A binder for this site on a Post-SET domain-containing protein from Paenibacillaceae faced a mixed chemical problem: it had to cover hydrophobic side chains on strands and loops while accommodating the charged groups and exposed backbone beside them.

Target sequence: MLDVSIKGWSHDKDLQIIQADVLMAVDDSVLVEEPLCVDVGLPAFLYSALYDTTPNRFAPPDQWERMPFFVCGCGDPECRGFSFVVNHQAEQQVELIAVEERTDGTYRELETHMIPSMDYRKQVVAIGETYLQFIKELDYRPYLADTVKVVEDLVHQIHQQIRSDLDGSS

Starting binder, a helical protein of 76 residues: SLVKRFREKAEEGIDLVEEVEESGVLTEEAEERLDEIADDLQEILDRIPPDNPEKRLFKIAARFFRVKVRKLKENQ

Predicted starting complex, target first:
Amino acid sequence: MLDVSIKGWSHDKDLQIIQADVLMAVDDSVLVEEPLCVDVGLPAFLYSALYDTTPNRFAPPDQWERMPFFVCGCGDPECRGFSFVVNHQAEQQVELIAVEERTDGTYRELETHMIPSMDYRKQVVAIGETYLQFIKELDYRPYLADTVKVVEDLVHQIHQQIRSDLDGSS
Amino acid sequence: SLVKRFREKAEEGIDLVEEVEESGVLTEEAEERLDEIADDLQEILDRIPPDNPEKRLFKIAARFFRVKVRKLKENQ
Repeated sequence: MLDVSIKGWSHDKDLQIIQADVLMAVDDSVLVEEPLCVDVGLPAFLYSALYDTTPNRFAPPDQWERMPFFVCGCGDPECRGFSFVVNHQAEQQVELIAVEERTDGTYRELETHMIPSMDYRKQVVAIGETYLQFIKELDYRPYLADTVKVVEDLVHQIHQQIRSDLDGSS
Repeated sequence: SLVKRFREKAEEGIDLVEEVEESGVLTEEAEERLDEIADDLQEILDRIPPDNPEKRLFKIAARFFRVKVRKLKENQ
């Protein structure tokens, strides 16, 4: 069972970065447990609820769908490249693969989890909604000015997909 | 302190980006200043010790600022 918990939201006004304490686990396996700059990979995280994703820690961050989620977004080649591959599978399953991204662009697969698509989408969209609620009243000026719009659009699309899945499967 | 200097320079950069976006015009003077700020951010960052708890956050900020400047130039 997937469990994504993001708490302790804060806005760093000088740097215009949104930070929070991130916990992501599948069953007893803790995949992420650390404070992070949540807005670095949030668009990619939301995108993964709809489409297959393969991260590239060296992609420009304005190619948001390629950013690793919930890892250091510093771009330093000497930094550890822990990230995730997401594949949508038959029978309404999401394959979540923890990987080590190497500096030569190859991956080493660390562990694989199968998550029901509806559970994955509901967990992911809830994080997007919490983000949008948190920044709603802030004087927030993200470096990539379209970040908020991208998140809003993806949250809407995920809700539409959830609705479509319920209508088609009942 | 280096941390304070980084934060002040970053705020200056964010303010200038906002001015450029509001006007819709990237003047030669603004472009030169943005490039200068990006270089200053990197110079300050390089001097911050690797064990400083804010250094990773500053790396992210400097990286994203350079991407933003590049995107502003491409929109001309």

The binder's first helix lay against target Asp14, Leu15 and Arg141, while its third crossed Ile17, the Cys72 to Asp76 loop, Pro61 and Tyr143. All structures and binding effects were computed from models of the complex, not measured.

## Step 1: Positions 7 and 67

Changing arginine 7 to glutamate and valine 67 to tryptophan made predicted binding far worse. Arg7 had formed salt bridges with target Asp12 and Asp14, and Val67 had touched target Pro61 and Asp62. The variant could not be placed reliably, so charge repulsion and crowding were only plausible causes. The starting design remained the running best.

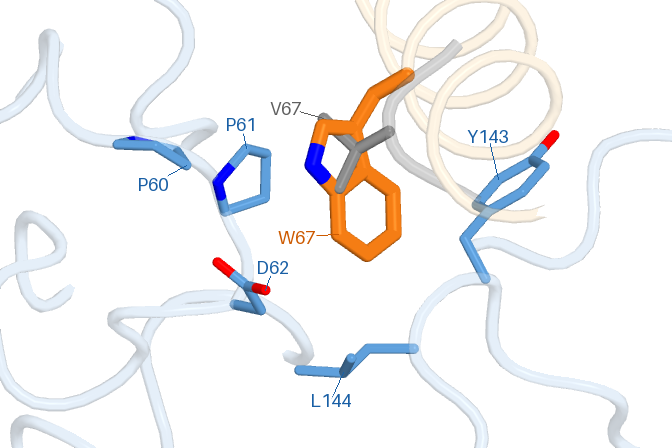
Valine 67 (gray) to tryptophan (orange), beside target Pro61 and Asp62 (blue). In every panel, a dashed line is a polar contact in that particular model; a bond that most other predictions lack is treated as absent in the text.

## Step 2: Positions 59 and 64

With lysine 59 to histidine and phenylalanine 64 to methionine, the modelled interface deteriorated sharply. Lys59 had paired with target Asp76, while Phe64 had sat among target Val40, Pro61, Tyr143 and Leu144. No dependable complex emerged; losing either the charge or the aromatic ring may have mattered.

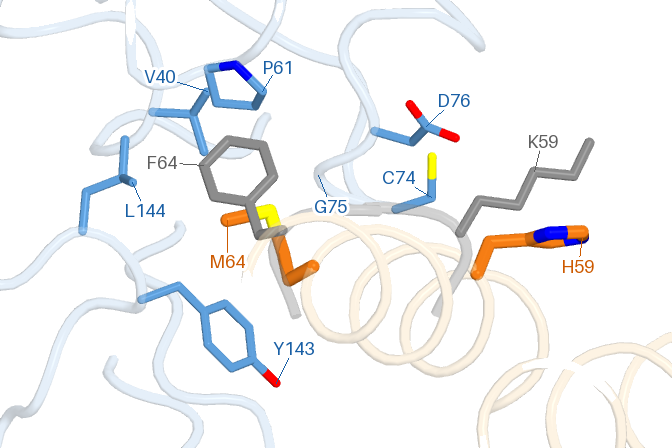
Lysine 59 to histidine and phenylalanine 64 to methionine, with target Val40, Asp76 and Tyr143.

## Step 3: Positions 59 and 61

A variant carrying lysine 59 to asparagine and alanine 61 to methionine was predicted to bind far worse, and its position on the target was uncertain. Neutral asparagine could not replace the salt bridge to target Asp76, and methionine may have overfilled alanine's space against target Leu15 and Tyr143.

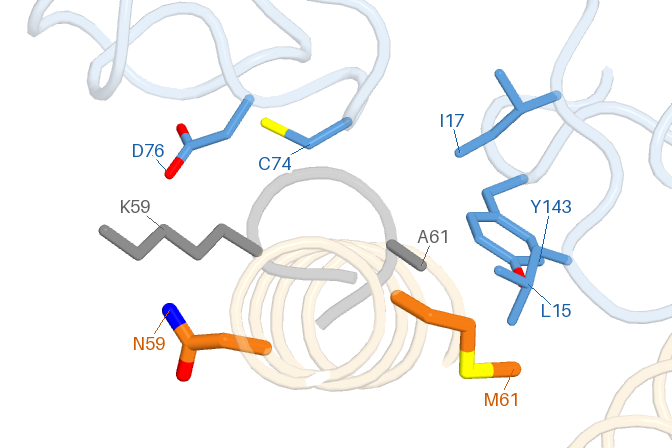
Lysine 59 to asparagine and alanine 61 to methionine, with target Leu15, Asp76 and Tyr143.

## Step 4: Positions 21 and 57

After glutamate 21 to phenylalanine and leucine 57 to histidine, the modelled interface deteriorated. Glu21 had only grazed target Ala145, and Phe21 found no lasting partner. His57 kept leucine's contacts with target Ile17 and Gln19, hydrogen bonding to the latter, but lost Leu15. The polar bond perhaps failed to repay the lost hydrophobic packing.

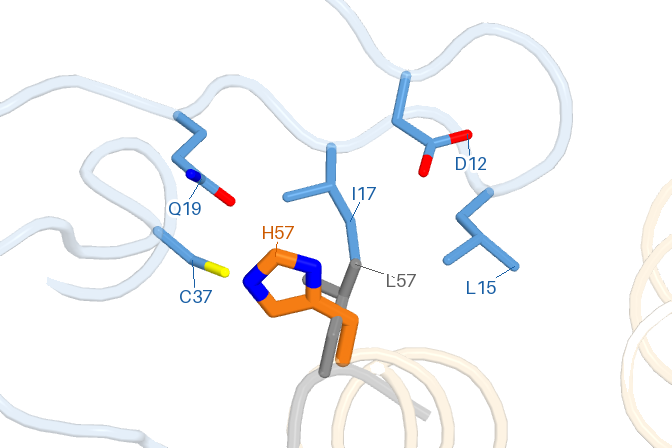
Leucine 57 to histidine, with target Leu15, Ile17 and Gln19.

## Step 5: Positions 15 and 60

Predicted binding was much worse with aspartate 15 to proline and isoleucine 60 to phenylalanine. Asp15 had paired with target Arg141, and Ile60 had nestled among target Ile17, Cys37, Val40, Gly73 and Cys74. Proline may have disrupted the first helix, or phenylalanine may have been too bulky, but no trustworthy structure was available to decide.

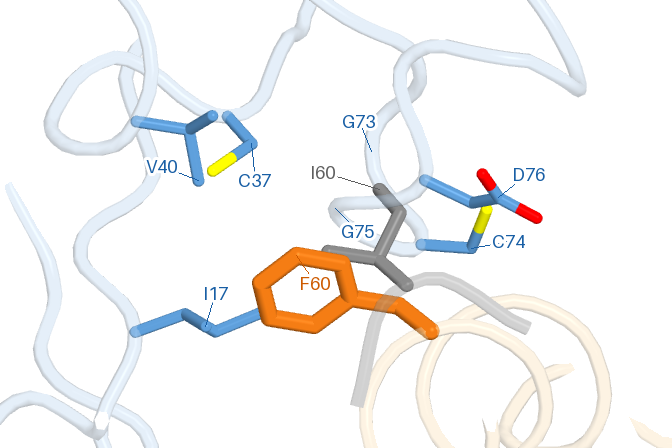
Isoleucine 60 to phenylalanine, with target Ile17, Cys37, Val40 and Cys74.

## Step 6: Positions 52 and 67

Asparagine 52 to valine and valine 67 to alanine left predicted binding essentially unchanged. Binder position 52, in a loop, engaged the target in neither form. Ala67 retained target Pro61 but lost Asp62, suggesting that valine's extra packing contributed little. Neither substitution was kept.

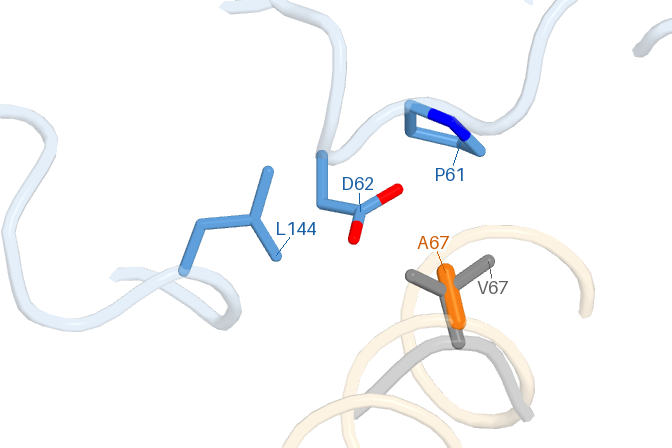
Valine 67 to alanine, with target Pro61 and Asp62.

## Step 7: Positions 60 and 68

With isoleucine 60 to valine and lysine 68 to glutamine, the modelled interface improved. The smaller Val60 still touched target Ile17, Gly73 and Cys74, though no longer Cys37 or Val40. Whereas Lys68 had merely brushed target Tyr143, Gln68 rested against it and hydrogen bonded to its backbone. That bond or an easier fit at position 60 could explain the gain, which came despite binder Asp15 losing its salt bridge to target Arg141. This variant became the running best.

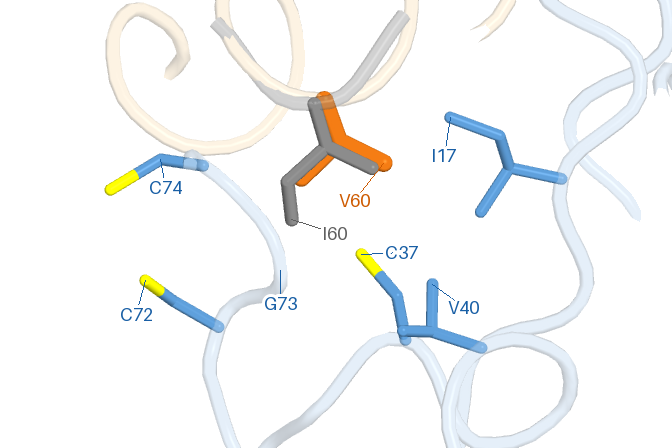
Isoleucine 60 to valine, with target Ile17, Gly73 and Cys74.

## Step 8: Positions 61 and 68

Alanine 61 to leucine and glutamine 68 to valine gave a design predicted to bind far worse. Val68 still touched target Tyr143 but lacked the backbone hydrogen bond. Leu61 reached Tyr143 as well as target Leu15, yet binder Phe6 and Leu57 lost hold of Leu15, as though the larger side chain had displaced its neighbors.

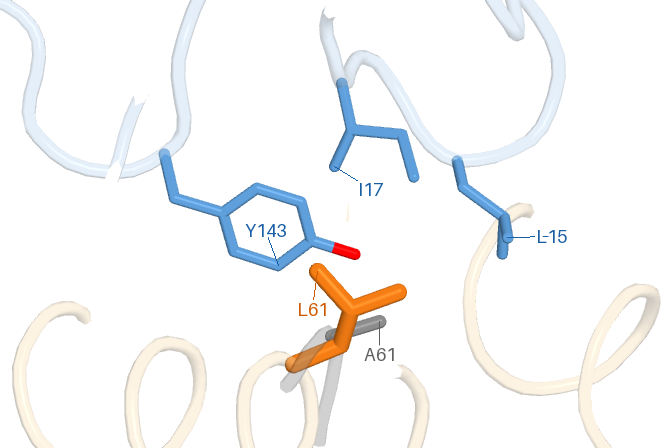
Alanine 61 to leucine, with target Leu15 and Tyr143.

## Step 9: Positions 59 and 65

Following lysine 59 to leucine and phenylalanine 65 to leucine, the modelled interface deteriorated greatly. Leu59 preserved contact with target Cys74 but could not pair with Asp76, and Leu65 scarcely reached target Tyr143, where the phenyl ring had rested. Either loss could have been responsible.

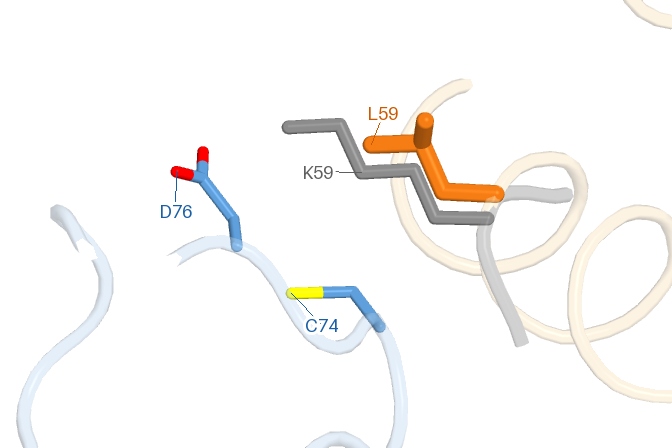
Lysine 59 to leucine, with target Cys74 and Asp76.

## Step 10: Positions 7 and 14

Arginine 7 to asparagine, paired with isoleucine 14 to methionine, made predicted binding much worse. Asn7 touched target Asp14 but formed neither of arginine's salt bridges. Met14 kept target Tyr143 while trading Leu15 and Gln16 for Arg141, and binder Gln68 lost its hydrogen bond. Salt bridges gained with target Arg141 and Asp146 evidently did not compensate.

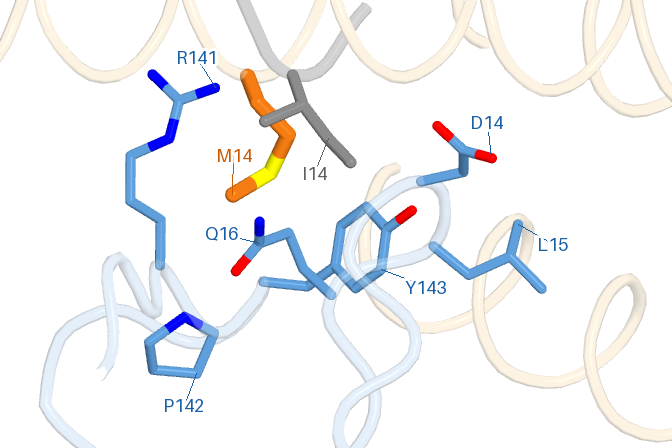
Isoleucine 14 to methionine, with target Leu15, Gln16, Arg141 and Tyr143.

## Step 11: Positions 63 and 64

On changing arginine 63 to serine and phenylalanine 64 to tyrosine, the modelled interface deteriorated severely. Arg63 had hydrogen bonded to the backbone of target Arg57 and Gly73, whereas the short serine only touched Cys74. Tyr64 gained hydrogen bonds to target Asp39 and the Cys72 backbone but lost Leu144. Removing arginine's bonds was a likely cost, although the added hydroxyl could also have contributed.

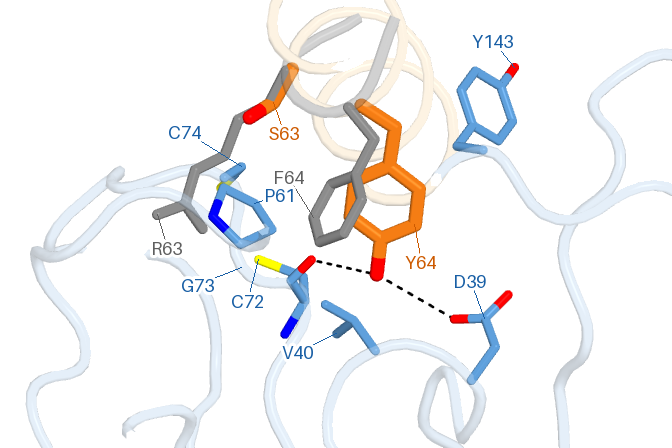
Arginine 63 to serine and phenylalanine 64 to tyrosine, with target Asp39, Cys72 and Gly73.

## Step 12: Positions 10 and 11

The design with alanine 10 to isoleucine and glutamate 11 to arginine was predicted to bind better. Ala10 had hardly met the target, whereas Ile10 reached its Tyr143. Glu11 had held a negative charge near target Asp14, and Arg11 formed a salt bridge there instead. Turning repulsion into attraction probably helped, though its effect was not separated from the added packing. Both substitutions entered the running best.

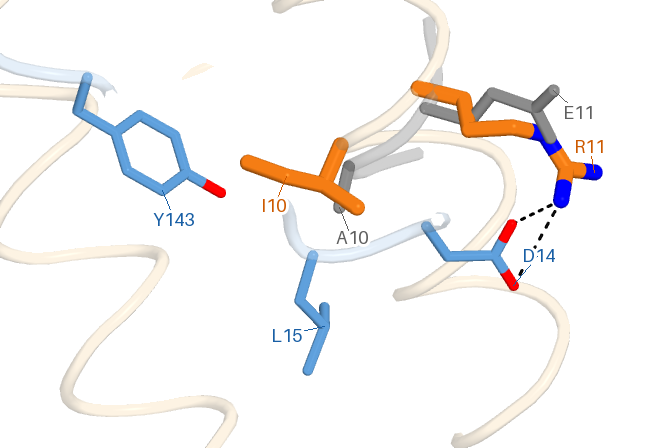
Alanine 10 to isoleucine and glutamate 11 to arginine, with target Asp14, Leu15 and Tyr143.

## Step 13: Positions 57 and 60

Leucine 57 to serine and valine 60 to serine caused the modelled interface to deteriorate sharply. The serines hydrogen bonded to the backbone of target Cys74 and Gly75, respectively, but both left target Ile17, and position 57 also gave up Leu15 and Gln19. Small polar groups seemed poor replacements for hydrophobic cover.

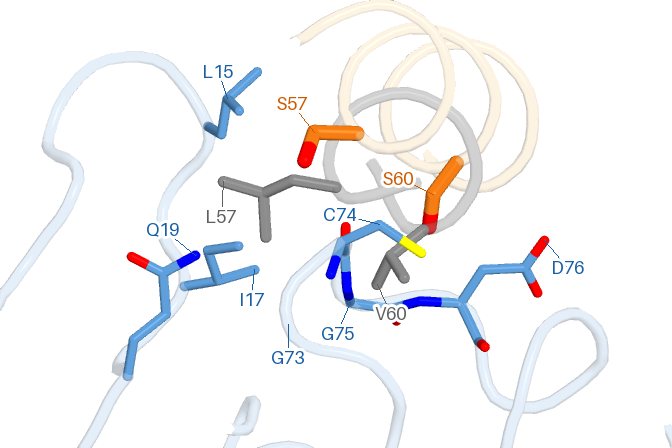
Leucine 57 and valine 60 to serine, with target Leu15, Ile17, Cys74 and Gly75.

## Step 14: Positions 63 and 68

With arginine 63 to tryptophan and glutamine 68 to methionine, predicted binding was far worse. Trp63 still lay against target Pro61, Cys74 and Gly75, and Met68 against target Tyr143, but the hydrogen bonds to the target backbone at Arg57, Ala59, Gly73 and Tyr143 vanished. Binder Ile10 and Phe65 also left Tyr143. Bulk apparently could not replace those polar bonds.

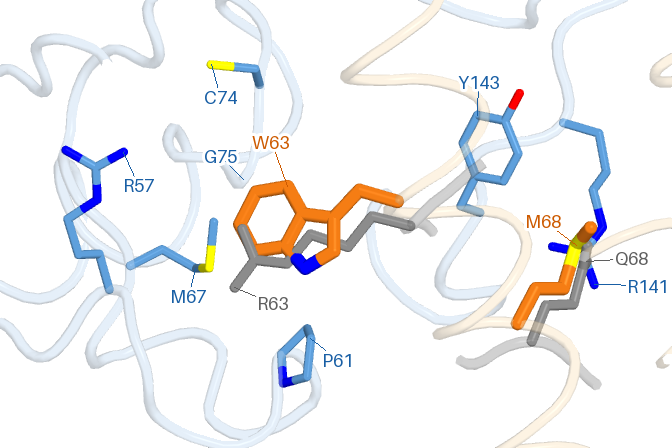
Arginine 63 to tryptophan and glutamine 68 to methionine, with target Arg57, Pro61 and Tyr143.

## Step 15: Positions 6 and 7

Phenylalanine 6 to methionine and arginine 7 to glutamine yielded a variant predicted to bind much worse. Neither new side chain held a stable contact, so Phe6's packing against target Leu15 and Arg7's salt bridges to target Asp12 and Asp14 disappeared together. Both losses may have counted.

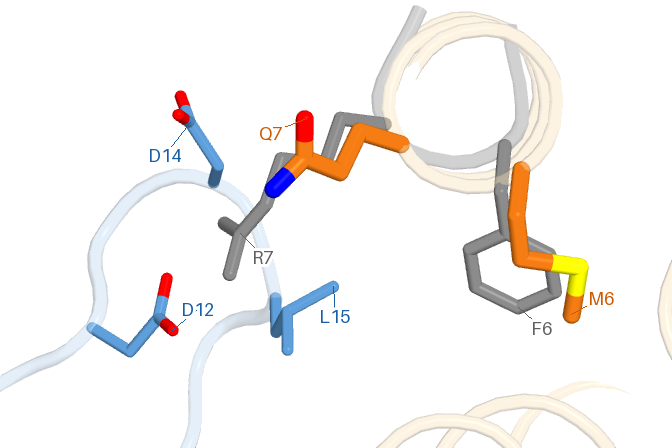
Phenylalanine 6 to methionine and arginine 7 to glutamine, with target Asp12, Asp14 and Leu15.

## Step 16: Positions 28 and 64

After glutamate 28 to proline and phenylalanine 64 to histidine, the modelled interface was about as good as before, and the running best stood. Position 28, in the binder's second helix, had no persistent target contact either way. His64 kept target Val40, Pro61 and Tyr143 while losing Leu144, suggesting that another flat ring could serve. Binder Ile10 lost Tyr143 without evident cost.

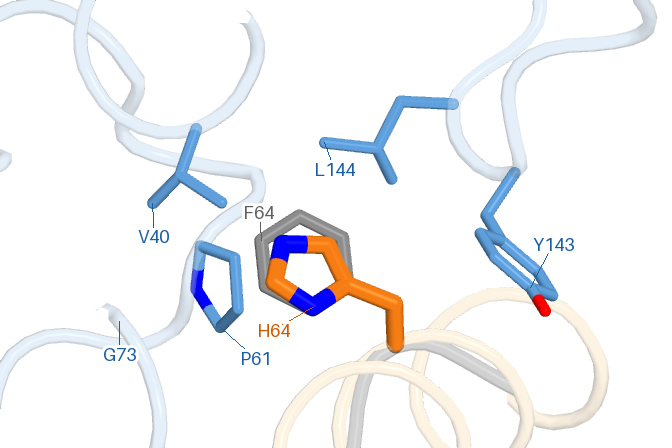
Phenylalanine 64 to histidine, with target Val40, Pro61, Tyr143 and Leu144.

## The resulting design

The best design overall came from step 12 and was predicted to bind far better than the start. It combined alanine 10 to isoleucine, glutamate 11 to arginine, isoleucine 60 to valine and lysine 68 to glutamine.

Final sequence: SLVKRFREKIREGIDLVEEVEESGVLTEEAEERLDEIADDLQEILDRIPPDNPEKRLFKVAARFFRVQVRKLKENQ

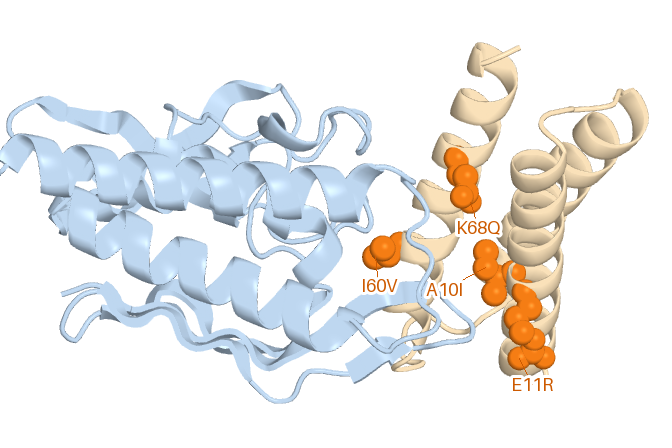
The final complex, with the target pale blue, the binder pale orange and the substituted side chains as orange spheres.

Because substitutions came in pairs, individual preferences remained inferences. The predictions favored positive charges facing the target's aspartates: binder Arg7 and Arg11 at the Asp12 and Asp14 patch, and Lys59 at Asp76. They favored hydrophobic cover for target Leu15, Ile17 and Tyr143, supplied by binder Phe6, Ile10, Ile14, Leu57 and Phe65, with compact residues at 60 and 61 and phenylalanine or histidine at 64. They also favored side chains able to hydrogen bond to the target backbone, as binder Arg63 and Gln68 did.

The changes to avoid, according to the models, were removing those charges or backbone bonds, adding bulk at 60 or 61, and placing polar residues at 57 or 60.